# Editing a nanobody against a Flavobacteriales XAC2610-related protein

The target is an XAC2610-related protein from Flavobacteriales: MRIFILLLTAMIFFSCKENVKPTRMTDYKKTDTLYIKELSNELYKFNFSYSKDSQHPHIIKCKKILITDLSRGLQIQEIKIDTIEMNERNIYFSIDEDVNFDGYSDICVLNYEGNYNSSFSFWIFDKENENFKHYKGLDNIYNPAMLSDKKIICSKWHSGLSNFNIEKYFWQNDSLILKEKYEENWMDKGYLTITKLVNKKYVVKDSIITDRVVEKMNCQ

The starting nanobody, numbered sequentially: EVQLLESGGGLVQPGGSLRLSCAASGRTVKIYTYGWFRQAPGKGREFVATIHTKTGNTYYGDSVKGRFTISRDNSKNTAYLQMNSLRAEDTAVYYCAAIISLWMPGEYPDFYDYWGQGTQVTVSS

All structures and binding effects here are computational predictions, not experimental measurements.

## Round 1: Ser101Thr and Trp103Thr

Problem: In the binder's CDR3 loop, Ser101 hydrogen-bonds to target Asn143's backbone, and Trp103 rests against target residues including Tyr92 and Phe120. Could threonine at both positions tighten the hold?

Solution: No, the predicted hold is looser, and the starting design stays the parent. Both threonines touch target Asn143, but Trp103's aromatic contacts disappear, which may explain the loss.

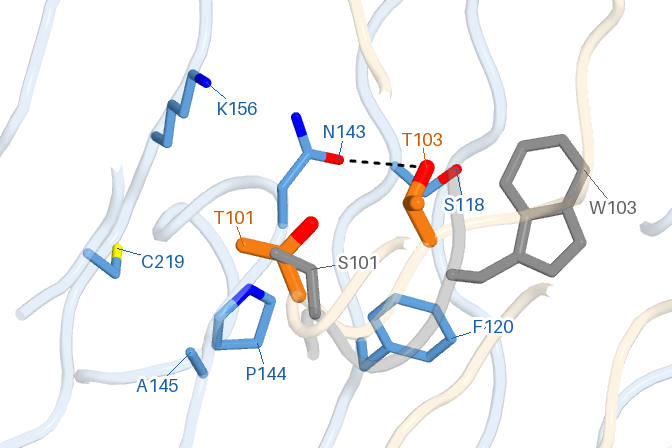
Trp103Thr and Ser101Thr (old side chains gray, new orange) with target Phe120 and Asn143 (blue). In every panel, a dashed line is a polar contact in that particular model; some don't hold up in repeat predictions, and the text doesn't count them.

## Round 2: Pro105Gly

Problem: CDR3's Pro105 only grazes target Asn115. Before we order a glycine here, does it hurt binding?

Solution: No, it is predicted to help, and this variant becomes the parent. Gly105 makes no stable contact, but binder Leu102 gains packing against target Tyr92, and binder Asn57 hydrogen-bonds to target Asn90. Removing proline's rigid ring may let the loop settle differently.

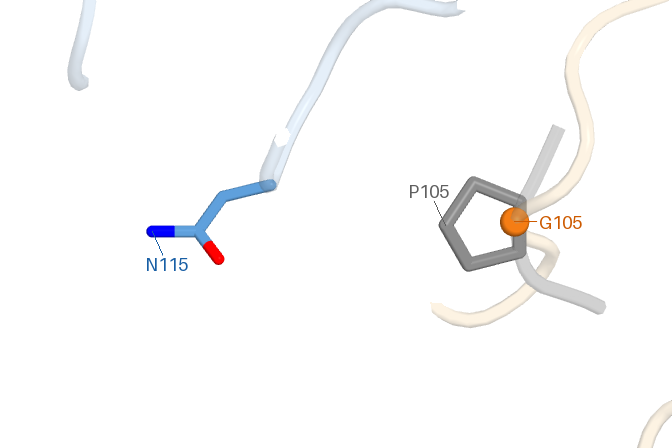
Pro105Gly beside target Asn115.

## Round 3: Ser101Arg and Tyr114Arg

Problem: In CDR3, Ser101 now touches target Ala145, and Tyr114 meets target Gln220. How would binding shift with two arginines?

Solution: Predicted binding weakens sharply. Arg101 reaches target Lys156, binder Asp110 loses its backbone hydrogen bond to that lysine, and Arg114 scarcely reaches the target. Crowding or adjacent positive charges could be responsible.

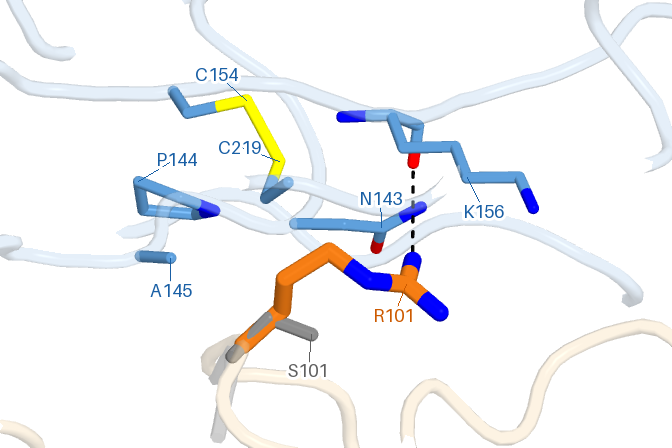
Ser101Arg among target Asn143, Ala145 and Lys156.

## Round 4: Tyr112Gln

Problem: CDR3's Tyr112 brushes target Asn218. With glutamine here, is binding stronger or weaker?

Solution: Weaker, in the prediction. Gln112 brushes the same residue, while binder Asp110 loses contact with target Glu215. These contacts offer no clear explanation.

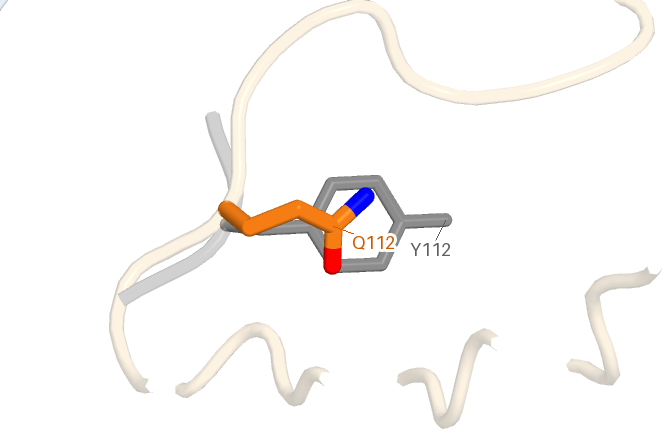
Tyr112Gln, with no target residue close enough to draw.

## Round 5: Asp110Tyr

Problem: CDR3's Asp110 forms a salt bridge with target Lys156 but sits against the like-charged target Glu215. Can you tell me whether tyrosine improves affinity?

Solution: No, predicted affinity drops. Tyr110 keeps a backbone hydrogen bond and adds packing against target His158 and Phe164, but this apparently cannot replace a compact side chain's polar interactions.

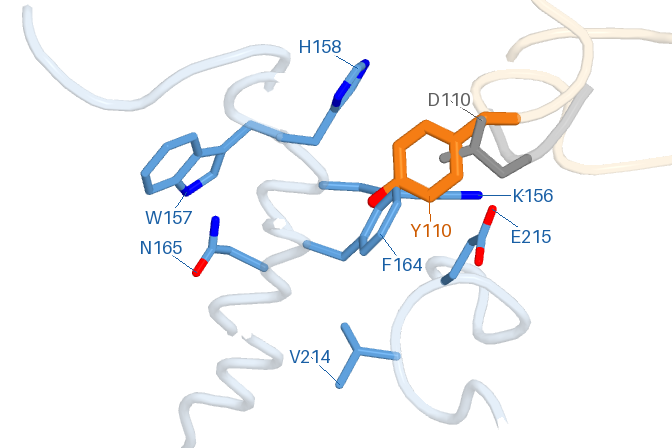
Asp110Tyr among target Lys156, His158, Phe164 and Glu215.

## Round 6: Tyr108Phe and Phe111Leu

Problem: In CDR3, Tyr108 leans on target Tyr116, and Phe111 on target Lys156 and His158. Could these edits tighten the hold?

Solution: No, the modelled hold stays similar, and the parent is kept. Those contacts survive, and Leu111 also reaches target Tyr116, suggesting that the removed hydroxyl and ring are dispensable.

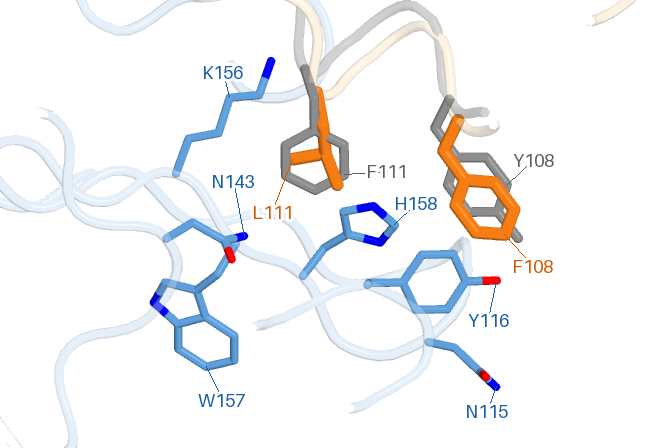
Phe111Leu and Tyr108Phe near target Tyr116, Lys156 and His158.

## Round 7: Leu102Ile and Tyr112Arg

Problem: CDR3's Leu102 nestles among target Tyr92, Phe120, Phe122, Pro144 and Met146, while binder Tyr112 skims target Asn218. Do these edits hurt binding?

Solution: Yes, predicted binding suffers badly, and no reliable bound arrangement emerges. Isoleucine branches nearer the backbone and may fit this hydrophobic pocket poorly, though the arginine could also contribute.

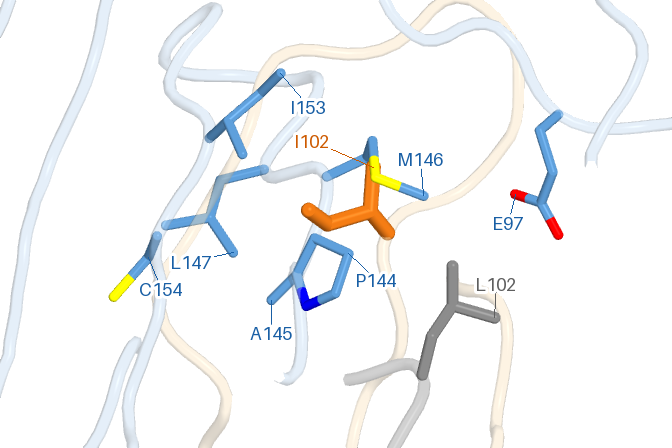
Leu102Ile laid onto the parent's pose, near target Pro144, Ala145 and Met146.

## Round 8: Leu102Phe and Asp113Ile

Problem: Binder Leu102 occupies that pocket, and CDR3's Asp113 hydrogen-bonds with target Cys219 and Gln220. How would these edits shift binding?

Solution: It is predicted to weaken greatly, and the binder cannot be placed with confidence. Phenylalanine may overfill the pocket, and isoleucine's side chain cannot hydrogen-bond.

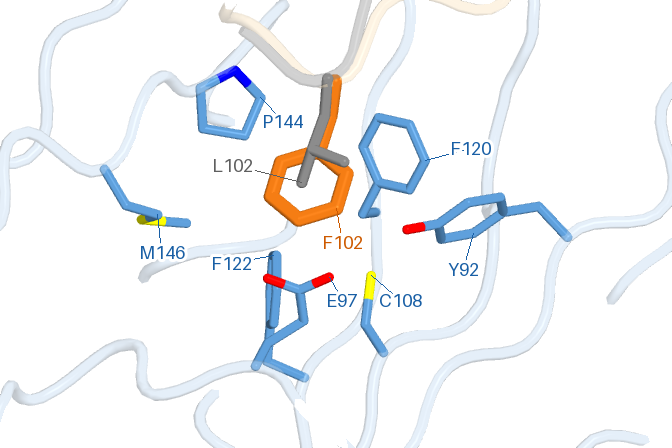
Leu102Phe with target Tyr92, Phe120, Phe122 and Met146.

## Round 9: Thr55Ile and Ser101Tyr

Problem: CDR2's Thr55 lightly touches target Asn90, Ile91 and Tyr92, and binder Ser101 sits against target Ala145. Is the variant's binding stronger or weaker?

Solution: Much weaker, as modelled. Ile55 contacts target Tyr92 and Tyr101 reaches target Lys156, but binder Asp110 again loses its backbone bond there. Tyrosine is uncharged, so bulk at 101 looks a likelier problem than charge alone.

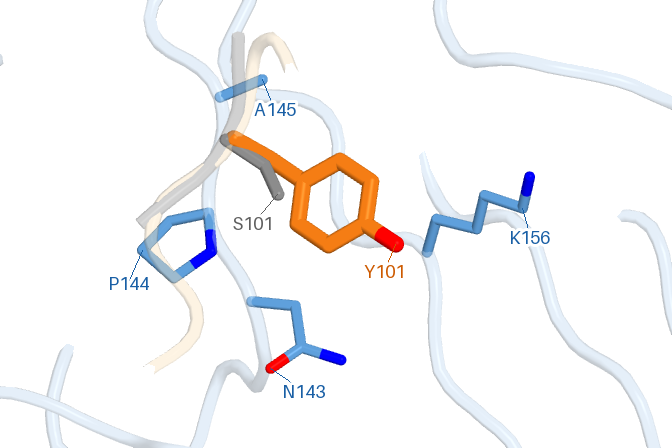
Ser101Tyr beside target Asn143, Ala145 and Lys156.

## Round 10: Tyr59Phe and Tyr114Asn

Problem: CDR2's Tyr59 grazes target Asn90, and binder Tyr114 rests on target Gln220. Would you say these edits improve affinity?

Solution: No, computed affinity is steady, and the parent stays. Both contacts fade, suggesting that neither tyrosine contributes much.

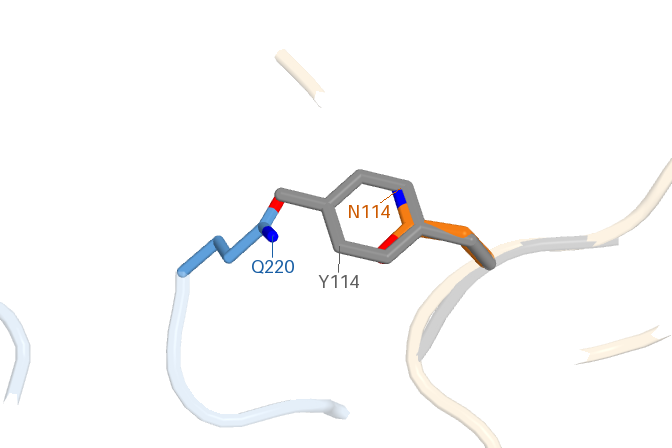
Tyr114Asn beside target Gln220.

## Round 11: Trp103Met and Asp110Asn

Problem: Binder Trp103 now lies against target Tyr116, Asn117 and Asn143, while binder Asp110 pairs with target Lys156. Could these edits give a tighter hold?

Solution: No, the predicted hold is similar, so neither is kept. Met103 retains only target Asn143. Asn110 loses the salt bridge but hydrogen-bonds to target Glu215 instead of repelling it, which may offset the losses.

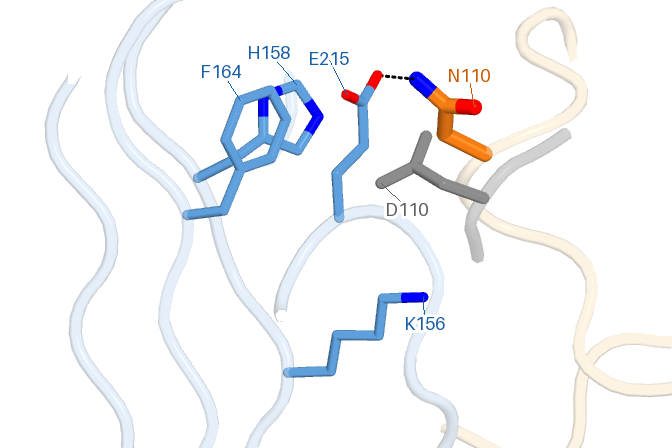
Asp110Asn near target Lys156 and Glu215.

## Round 12: Lys30Arg and Asp113Asn

Problem: CDR1's Lys30 forms salt bridges with target Asp96 and Glu97, and binder Asp113 hydrogen-bonds with target Cys219 and Gln220. Before we order this pair, does it hurt binding?

Solution: No, it helps in the prediction, and both edits join the parent. Arg30 keeps the bridges and adds packing against target Asp96. Asn113 keeps its bonds and adds one to target Asn218, as do the backbones of binder Asp110 and Tyr112. Either edit could supply the gain.

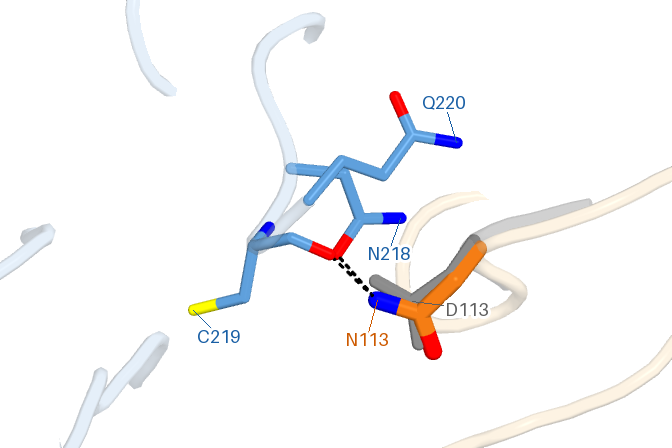
Asp113Asn with target Asn218, Cys219 and Gln220.

## Round 13: Ile100Leu and Leu102Ile

Problem: CDR3's Ile100 skims target Ala145, Leu147 and Cys219, and binder Leu102 fills the hydrophobic pocket. How would swapping their side chains shift binding?

Solution: It is expected to weaken. Leu100 remains peripheral, while Ile102 keeps its backbone bond to target Pro144 but loses packing there and against target Tyr92 and Phe122. The pocket seems sensitive to shape, even at equal size.

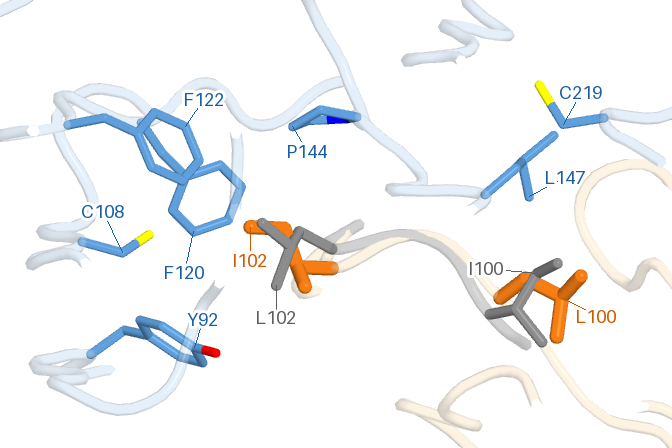
Leu102Ile and Ile100Leu with target Tyr92, Phe120, Phe122 and Leu147.

## Round 14: Arg30Tyr and Phe111Tyr

Problem: Binder Arg30 bridges to target Asp96 and Glu97, and binder Phe111 touches target Tyr116, Lys156 and His158. With two tyrosines, is binding stronger or weaker?

Solution: Weaker, by prediction. Tyr111 gains a hydrogen bond to target Tyr116's backbone, but Tyr30 makes no lasting contact and binder Asp110 loses its salt bridge. The lost charge pairs probably matter.

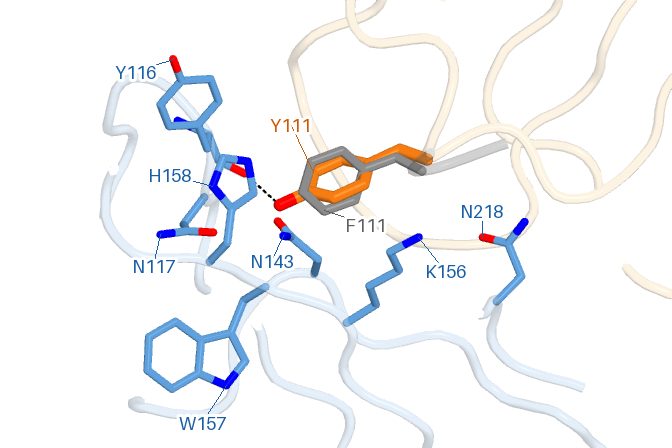
Phe111Tyr among target Tyr116, Lys156 and His158.

## Round 15: Ile100Leu and Leu102Trp

Problem: Binder Ile100 hardly meets the target, whereas Leu102 sits among its aromatic rings. Can you tell me whether these edits improve affinity?

Solution: No, predicted affinity drops steeply, with no dependable model of the complex. Tryptophan is plausibly too large for the pocket, although it is not tested alone.

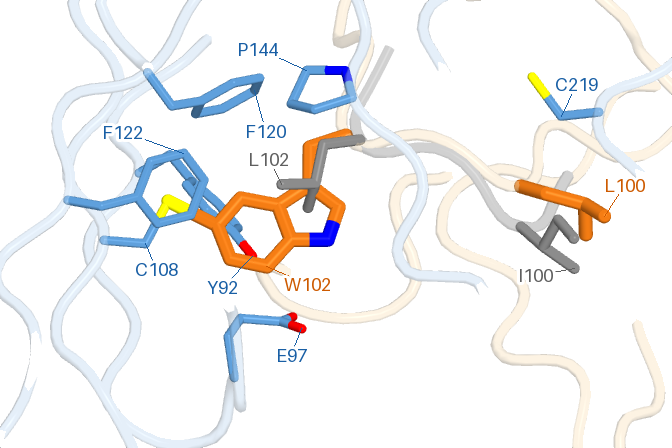
Leu102Trp and Ile100Leu with target Tyr92, Phe120 and Phe122.

## Round 16: Val29Ile and Ser101Leu

Problem: CDR1's Val29 touches target Leu147, and binder Ser101 touches target Ala145. Could these larger side chains tighten the hold?

Solution: No, the modelled hold is far looser. Ile29 loses its contact, and Leu101 presses against target Asn143 and Lys156. Crowding at 101 again fits, though either edit may be costly.

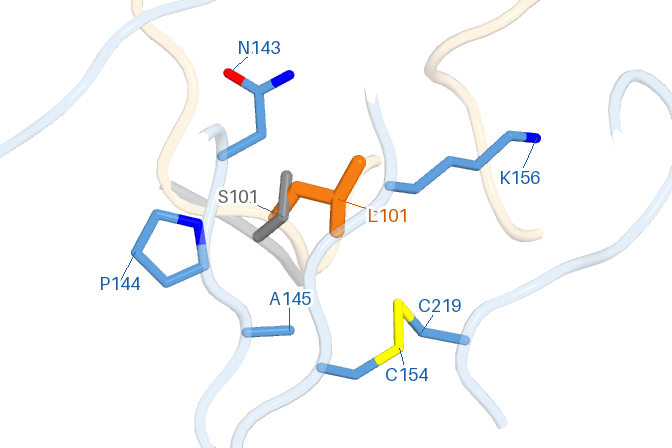
Ser101Leu near target Asn143, Ala145 and Lys156.

## Round 17: Lys54Thr and Asn113Val

Problem: CDR2's Lys54 touches target Tyr92, hydrogen-bonds to Ser94 and bridges to Asp96 and Glu97. Binder Asn113 hydrogen-bonds along target Asn218 to Gln220. Do these edits hurt binding?

Solution: Yes, predicted binding suffers, and the parent stands. Thr54 and Val113 retain packing but lose those polar interactions, the likely cause.

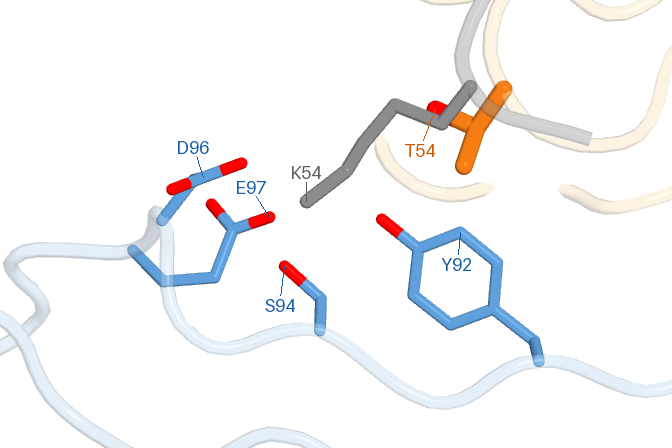
Lys54Thr with target Tyr92, Ser94, Asp96 and Glu97.

## What this target wants

The best design carries Lys30Arg, Pro105Gly and Asp113Asn. It has a confidently modelled interface and is predicted to bind far better than the start.

Its sequence: EVQLLESGGGLVQPGGSLRLSCAASGRTVRIYTYGWFRQAPGKGREFVATIHTKTGNTYYGDSVKGRFTISRDNSKNTAYLQMNSLRAEDTAVYYCAAIISLWMGGEYPDFYNYWGQGTQVTVSS

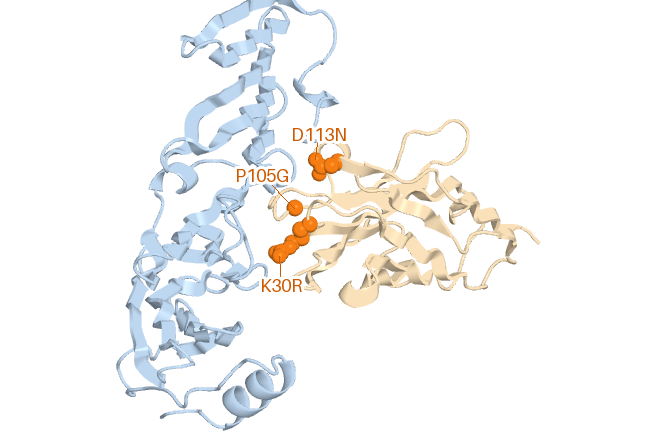
The final complex, with the target pale blue, the binder pale orange and the changed side chains as orange spheres.

The predictions favor leucine at binder position 102, in the pocket lined by target Tyr92, Phe120, Phe122, Pro144 and Met146, with a small serine beside it at 101. They favor long, positive side chains at binder positions 30 and 54, facing target Asp96 and Glu97. Further along CDR3, they favor glycine over proline at 105, a compact polar residue at 110, tyrosine at 112, and asparagine at 113 to hydrogen-bond along the target's C-terminal end. Binder positions 59, 108, 111 and 114 appear more tolerant.

They argue against enlarging position 101, reshaping 102, or removing the positive charges and hydrogen bonds around them. Most of these preferences are inferred from paired edits, since only positions 105, 110 and 112 are tested alone.